The site on this target, an HNH endonuclease from an unclassified Caudoviricetes bacteriophage, posed an awkward chemical problem. It consisted mostly of loops, with a proline-rich tail and aromatic rings lying beside charged side chains. A binder had to cover nonpolar surface without stranding polar groups away from water.

Target sequence: MDYKSKRWLCLRDAILRRDGYRCREASRYGRNEMATTVHHVYPVDDFPGWQWCRWNLIAVSQQAHNSFHDRTTGKLTERGLAWQRRVIPPLDSPPPF

Starting nanobody: EVQLQASGGGLVQAGGSLRLSCAASRSISDFVAMGWYRQAPGKQRELVASITSVDVTYYPDSVKGRFAISRDNAENTVYLQMNSLKPEDTAVYYCNTKLPRRPRFWGQGTQVTVSS

Co-folded model of the target and the binder:
């Protein structure tokens, strides 16, 4: 994905607005943190066909976003995987692998 | 780098059941997702079931309610339970897997033949 593209920047802004500029991870703990980025619940490198799907995107703080990835392995952490349990792909969206 | 061995195919009467197994050469807890595909003569390979590392499953309408995918991390094996089999289910069945940020890996196929 080209994260500098107009298509992505428009989508990113739409997701931030949809989520009220509040970090959805922090909101789960009763905290009101500002969202500064957008996270792919199902990562683009593994699920490229879902990269533009709004249901796959959540607004998060940078701290929350960093907590979803293991810096050594690149894998999703348990916090990242927990979002995949909460976000179920729609029935008409077959997995892109 | 990853070897997948599919087994459990065979000849079965319509209305019968089969259980396919896909044994992996490494821990399946490392996989992002695993899937079962089938290819009938003269047709393209199609997805029939998939499961993610957090047990989110998918089935196309043609098999939904009849097929069930599951995984056993301790045995490094993914299963496909196929019930209420129809002649239209006759195909070679393949399993695949996805490692994080790696290309998909495919196993050898196993033949399933459903007689009327």
């Amino acid at each position: 994905m080209d994260y500098k593209s107009k298509r992505w920047l428009c989508l990113r802004d739409a997701i931030l607005r949809r989520d009220g500029y509040r970090c959805r991870e922090a909101s789960r703990y009763g905290r009101n943190e500002m969202a500064t980025t957008v996270h792919h619940v199902y990562p683009v490198d593994d699920f490229p066909g879902w990269q533009w799907c709004r249901w796959n995107l959540i607004a998060v703080s940078q701290q929350a976003h960093n907590s979803f990835h293991d810096r050594t392995t690149g894998k999703l952490t348990e916090r990242g995987l927990a979002w995949q349990r909460r976000v179920i792909p729609p029935l008409d969206s077959p997995p892109p692998f | 780098e990853v070897q997948l061995q599919a087994s459990g195919g065979g000849l079965v009467q319509a209305g019968g059941s089969l259980r396919l197994s896909c044994a992996a050469s490494r821990s399946i807890s490392d996989f992002v997702a695993m899937g079962w595909y089938r290819q009938a003569p003269g047709k393209q390979r199609e997805l029939v079931a998939s499961i993610t590392s957090v047990d989110v499953t998918y089935y196309p309408d043609s098999v939904k309610g009849r097929f069930a995918i599951s995984r056993d991390n301790a045995e490094n094996t993914v299963y496909l339970q196929m019930n209420s089999l129809k002649p239209e289910d006759t195909a070679v069945y393949y399993c695949n897997t996805k490692l994080p940020r790696r290309p998909r890996f495919w196993g050898q196929g196993t033949q399933v033949t459903v007689s009327s």

All structures and outcomes here were computed, so each gain or loss reflects a prediction about the interface rather than an experiment. Numbering runs sequentially along each chain and follows no antibody scheme. Mutations were always in the binder, and each design was built on and compared with the working design, the best so far.

## Design 1: Ser50 and Val54

In CDR2, Ser50 to Arg was paired with Val54 to Lys. The serine had rested against target Phe97, and the valine against target Leu81, Gln84 and Arg85. The result was a large predicted loss, with no reliable binding pose. Either long, charged side chain may have been hard to accommodate where a small one had sat.

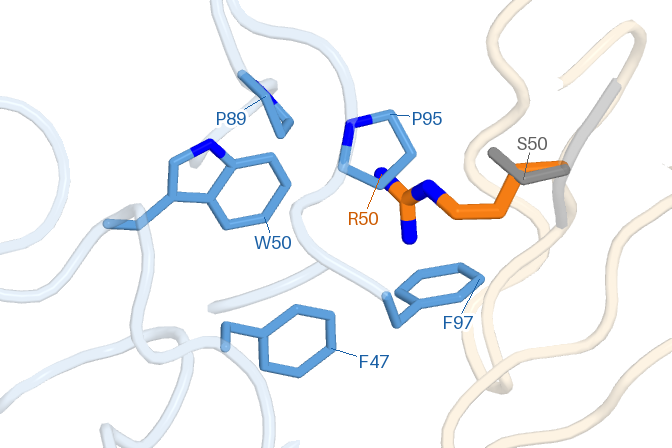
Ser50 to Arg, overlaid on the earlier pose near target Phe47, Trp50 and Phe97, with the old side chain gray, the new one orange and target residues blue. These views use one predicted model apiece and draw its polar contacts as dashes; the description keeps to bonds found in a majority of the models.

## Design 2: Val56

Val56 to Thr changed a CDR2 residue that touched target Ile88. This brought a predicted gain and became the working design. The threonine hydrogen-bonded to target Tyr42 and lay against Pro89, while binder Ala33 and Thr52 picked up target Phe47. Threonine has nearly the shape of valine, so it probably added a polar partner without needing more room.

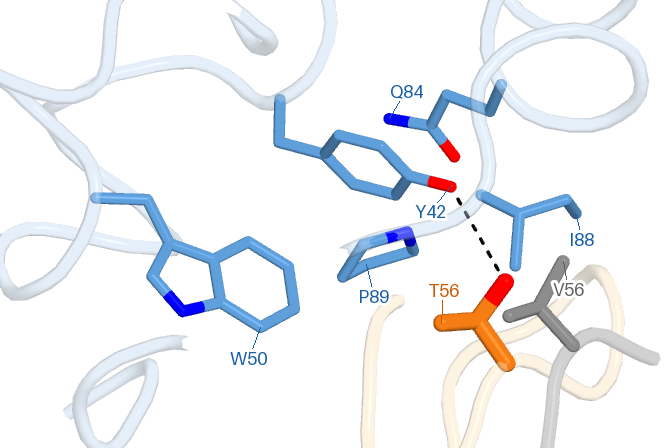
Val56 to Thr, with target Tyr42, Ile88 and Pro89.

## Design 3: Thr56 and Tyr58

Thr56 to Tyr came with Tyr58 to Val, also in CDR2. The threonine had engaged target Tyr42 and Pro89, and the tyrosine had covered target Pro94, Pro95 and Pro96. A large predicted loss followed, and the binder could not be placed with confidence. Crowding at 56 or reduced coverage at 58 could have been responsible.

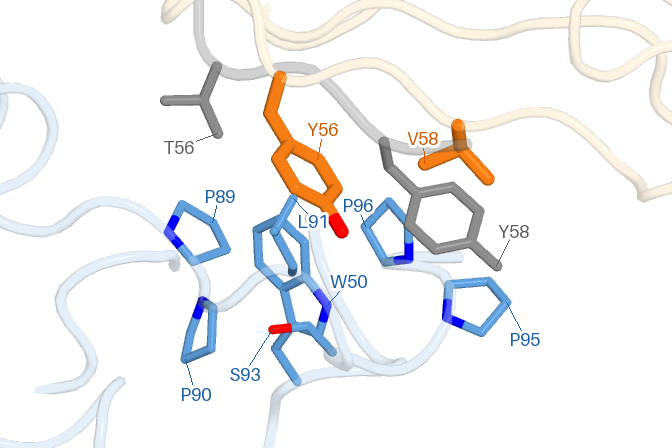
Thr56 to Tyr and Tyr58 to Val, with target Trp50, Pro89, Pro95 and Pro96.

## Design 4: Ala33 and Tyr58

Ala33 to Pro, in CDR1, accompanied Tyr58 to Asp. The alanine had touched target Phe47 and Phe97, and the tyrosine the three tail prolines. The predicted loss was large, leaving no dependable pose. Proline may have strained the binder's backbone, and aspartate would be expected to pay heavily for shedding water against nonpolar rings.

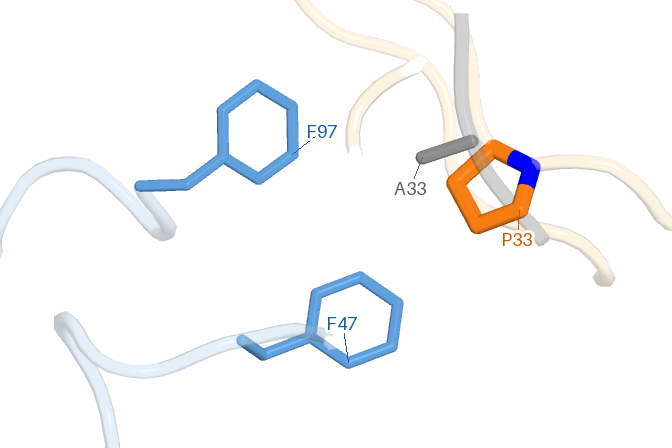
Ala33 to Pro, overlaid on the earlier pose beside target Phe47 and Phe97.

## Design 5: Ser50 and Tyr58

Ser50 to Ala and Tyr58 to Leu altered the residues facing target Phe97 and the tail prolines, respectively. Together they gave a predicted loss. Ala50 held no consistent contact, Leu58 only grazed the target's tail and Trp50, and binder Thr56 lost its hydrogen bond. Both replacements were nonpolar, which suggested that hydrophobicity without a matching shape was insufficient.

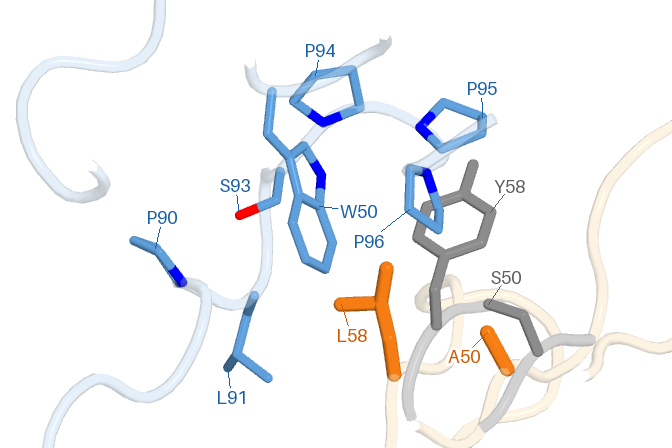
Tyr58 to Leu and Ser50 to Ala, with target Trp50, Ser93, Pro94 and Pro96.

## Design 6: Ser50

Ser50 to Thr added a methyl group to a residue touching target Phe97. The outcome was a predicted gain, and the mutation was kept. Thr50 still met Phe97, while binder Val54 gained contact with target Leu81 and binder Thr56 settled against target Tyr42. The methyl probably filled a little space and helped seat CDR2.

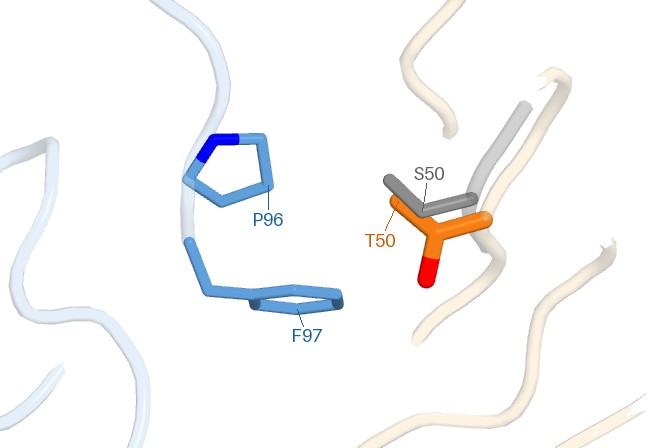
Ser50 to Thr, with target Pro96 and Phe97.

## Design 7: Tyr58

Tyr58 to Arg replaced the ring lying across target Pro94, Pro95 and Pro96. On its own, it caused a large predicted loss. Arginine hydrogen-bonded to the backbone of target Ser93 but left the prolines, and binder Thr50 and Thr56 lost their contacts with target Phe97 and Tyr42, respectively. One new hydrogen bond apparently could not replace broad ring packing.

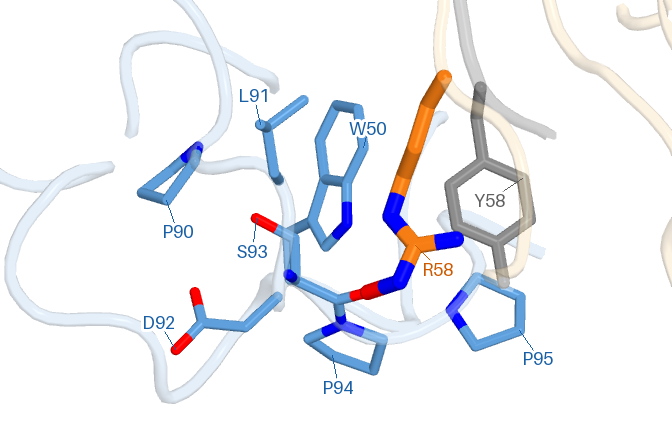
Tyr58 to Arg, with target Ser93, Pro94 and Pro95.

## Design 8: Asp55 and Lys98

Asp55 to Gly, in CDR2, was combined with Lys98 to His, in CDR3. The aspartate had no lasting target contact, whereas the lysine formed a salt bridge with target Asp46. A predicted gain made this the working design. His98 hydrogen-bonded to the Asp46 backbone and touched both Asp46 and Phe97 of the target, while Gly55 made no steady contact. The ring may have fitted better, or glycine may have eased the CDR2 turn; the two effects were not separated.

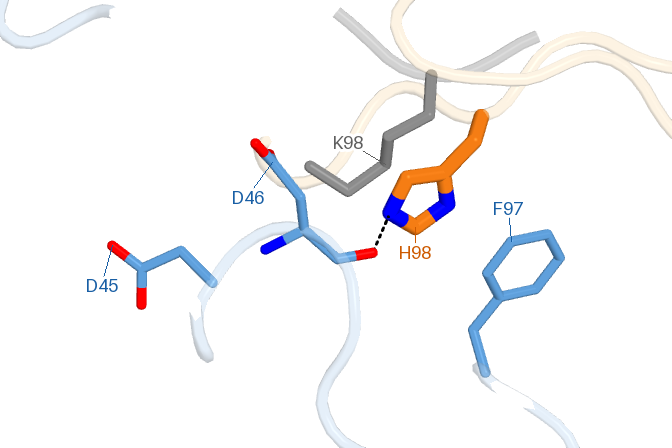
Lys98 to His, with target Asp45, Asp46 and Phe97.

## Design 9: Tyr58

Tyr58 to Glu put an acid in place of the ring covering the target's tail prolines. It produced a large predicted loss, and no trustworthy pose emerged. Proline offers neither a positive charge nor a backbone NH, so a carboxylate would probably have found little there to compensate for lost water.

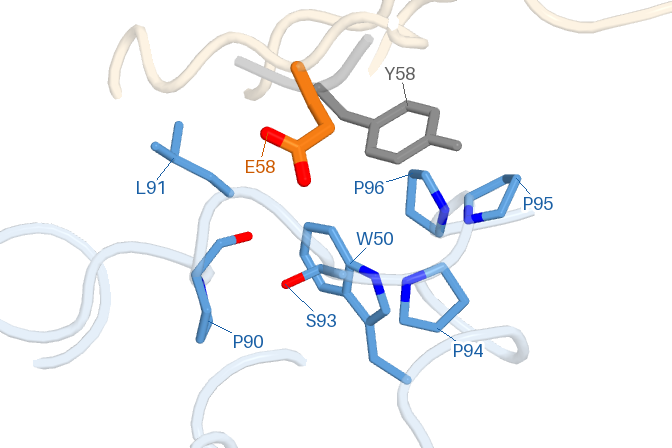
Tyr58 to Glu, with target Trp50, Pro94, Pro95 and Pro96.

## Design 10: Tyr58 and Pro100

Tyr58 to Met was joined by Pro100 to Met, in CDR3. The old residues had touched the target's tail prolines and Asp46, respectively. The pair led to a large predicted loss, with the pose unresolved. Flexible methionine lacks the flat face of tyrosine, a plausible cause, although the CDR3 mutation may also have contributed.

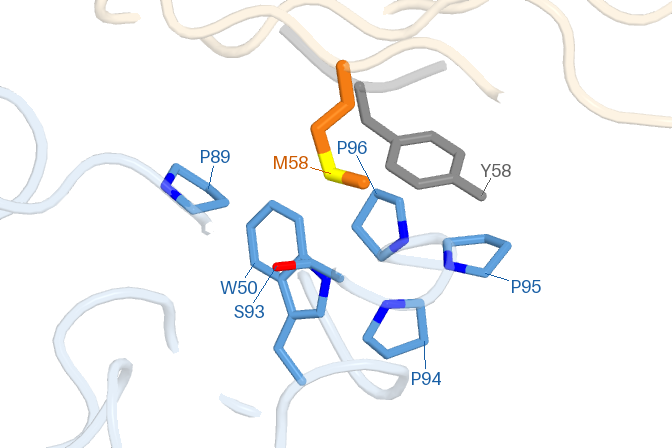
Tyr58 to Met, with target Trp50, Pro94, Pro95 and Pro96.

## Design 11: Val32 and Thr52

Val32 to Phe, in CDR1, went with Thr52 to Val, in CDR2. Both old residues had leaned on target Phe47, and Val32 also on target Asp46. Here the predicted loss was large, and no convincing complex formed. Phenylalanine may have been too bulky, or the hydroxyl of Thr52 may have been needed.

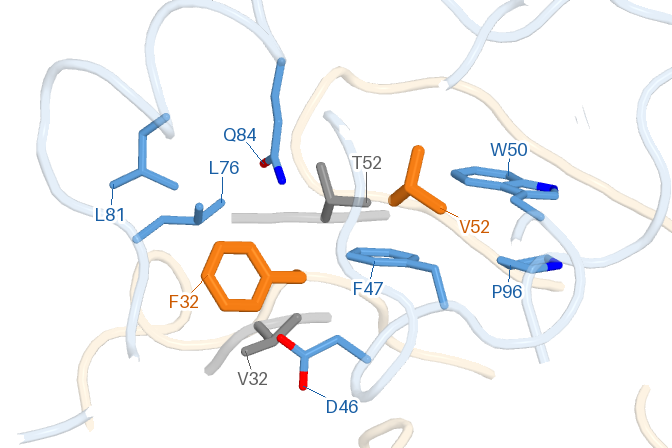
Val32 to Phe and Thr52 to Val, with target Asp46, Phe47 and Leu81.

## Design 12: Thr56 and Arg104

Thr56 to Ile was made with Arg104 to Gly, in CDR3. The threonine had engaged target Tyr42 and Pro89, and the arginine target Phe97. This design showed a predicted loss. Isoleucine kept Pro89 but, lacking a hydroxyl, gave up Tyr42, and Gly104 had no regular partner. Either missing interaction could have accounted for the result.

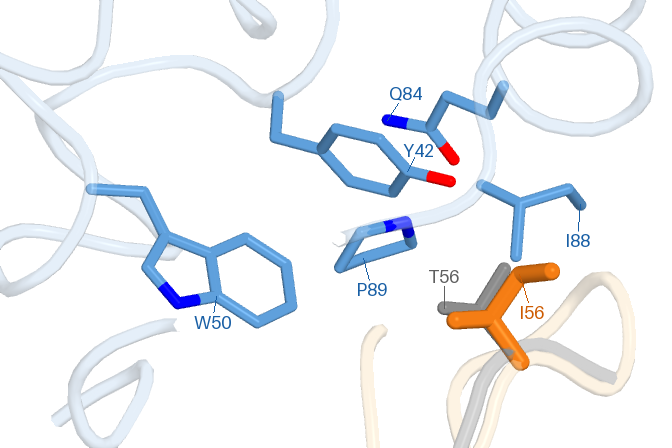
Thr56 to Ile, with target Tyr42, Ile88 and Pro89.

## Design 13: Val32 and Ser53

Val32 to Ala was tested with Ser53 to Arg, in CDR2. The valine had met target Asp46 and Phe47, while the serine merely brushed target Leu81. The combination registered a predicted loss. Both replacements kept the same partners, so the contacts explained little, though alanine may have filled its space less completely.

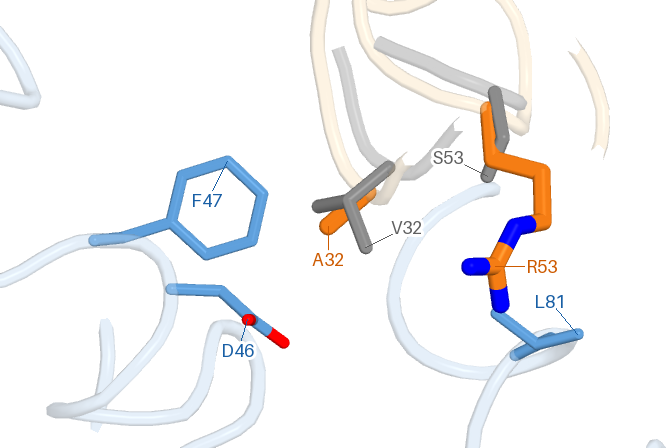
Val32 to Ala and Ser53 to Arg, with target Asp46, Phe47 and Leu81.

## Design 14: Arg104

Arg104 to Tyr exchanged a residue lying against target Phe97. A large predicted loss resulted. Tyrosine made no persistent target contact. Arginine's reach and charge may have suited Phe97, which ends the target chain and offers both a ring and a terminal carboxylate.

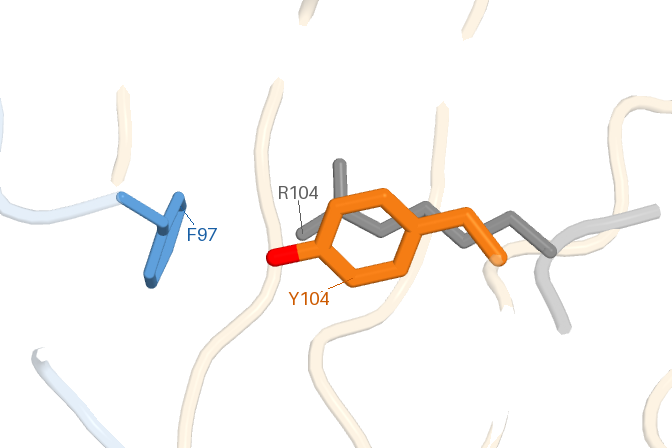
Arg104 to Tyr, with target Phe97.

## Design 15: Val32

Val32 to Gly removed the side chain touching target Asp46 and Phe47. This carried a large predicted loss. Glycine scarcely reached either residue, and binder Thr56 parted from target Tyr42. The valine probably supplied enough bulk to hold the surrounding interface in position.

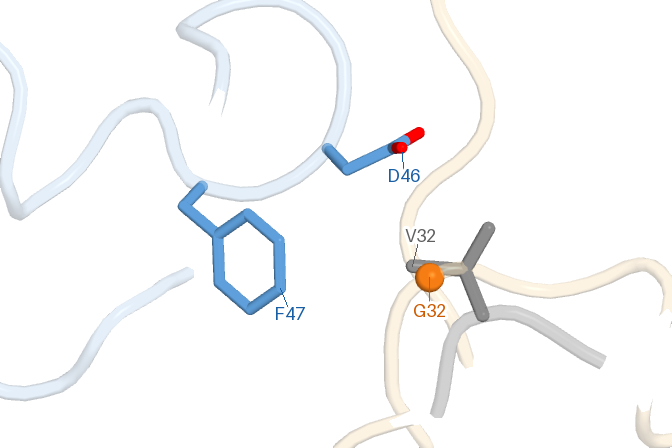
Val32 to Gly, with target Asp46 and Phe47.

## Design 16: Thr56 and Tyr58

Thr56 to Ile and Tyr58 to Phe removed two hydroxyls, from the residue bonded to target Tyr42 and from the ring on the tail prolines. They gave a large predicted loss. Phe58 retained all three prolines, while Ile56 again kept only target Pro89. The missing Tyr42 bond was a likely contributor, but a role for the hydroxyl at 58 could not be excluded.

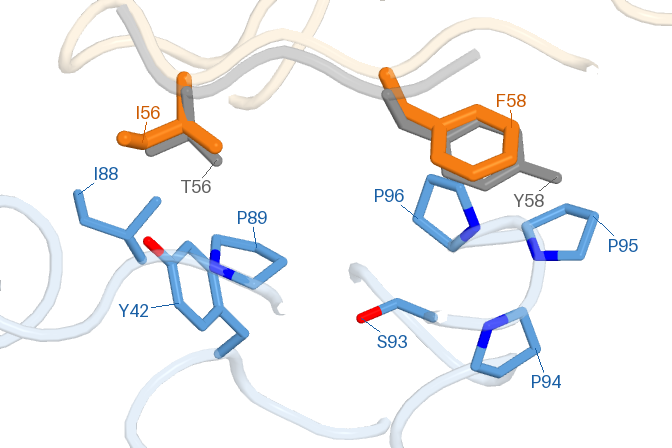
Tyr58 to Phe and Thr56 to Ile, with target Tyr42, Pro89 and Pro94 through Pro96.

## Design 17: Tyr58 and Pro100

Tyr58 to Trp was paired with Pro100 to Arg. The tyrosine had covered the target's tail prolines, and Pro100 had touched target Asp46. The pair yielded a predicted gain and was kept. Trp58 preserved the proline contacts, reached target Trp50 and hydrogen-bonded to the backbone of target Ser93 and Pro94. Arg100 bonded to the backbone of target Thr73 and Gly74. Either the broader ring or the new CDR3 bonds could have driven the gain.

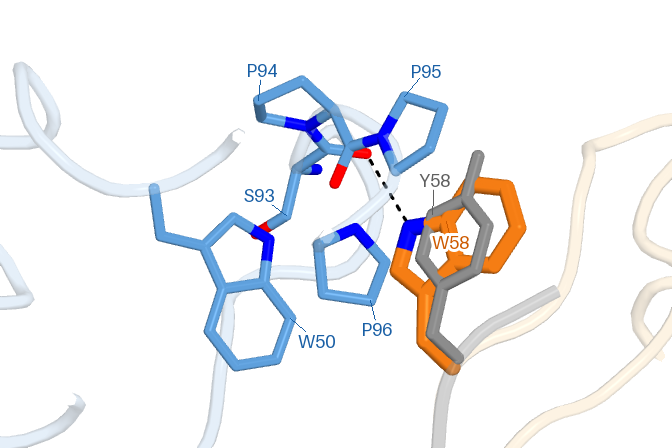
Tyr58 to Trp, with target Trp50, Ser93 and Pro94 through Pro96.

## What the target wants

The best design overall was design 17, which carried Ser50 to Thr, Asp55 to Gly, Val56 to Thr, Tyr58 to Trp, Lys98 to His and Pro100 to Arg. It showed a large predicted gain over the start, with a confidently modelled interface.

Final nanobody: EVQLQASGGGLVQAGGSLRLSCAASRSISDFVAMGWYRQAPGKQRELVATITSVGTTWYPDSVKGRFAISRDNAENTVYLQMNSLKPEDTAVYYCNTHLRRRPRFWGQGTQVTVSS

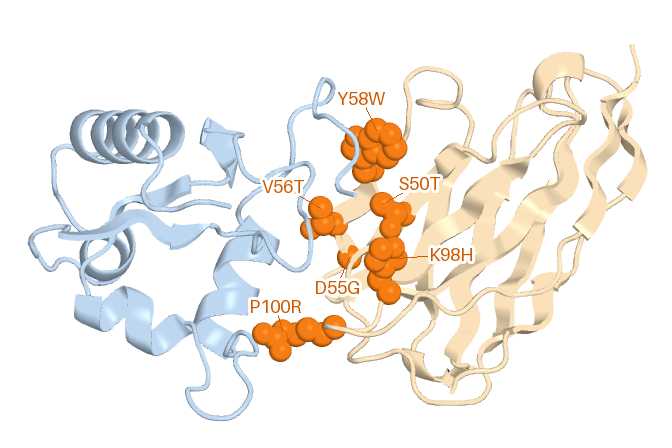
The final complex, with the target pale blue, the binder pale orange and the side chains that differ from the start as orange spheres.

The predictions favored a broad aromatic side chain with a hydrogen-bond donor, tyrosine or tryptophan, at binder position 58 over the target's tail prolines. They favored threonine at 56 to bond with target Tyr42, threonine at 50 against target Phe97, and valine at 32 against target Asp46 and Phe47. In CDR3, histidine at 98 beside target Phe97 and arginine at 100 against the target's Thr73 and Gly74 backbone were favored, though each was tested only with a second mutation.

The clearest things to avoid, by these predictions, were charge at 58, glycine at 32 and tyrosine in place of Arg104. Designs with aliphatic residues at 58, or bulkier ones at 32 or 56, also fared worse, always with another mutation present. The modelled interface favored close-fitting side chains that covered the target's rings and supplied hydrogen bonds at their edges.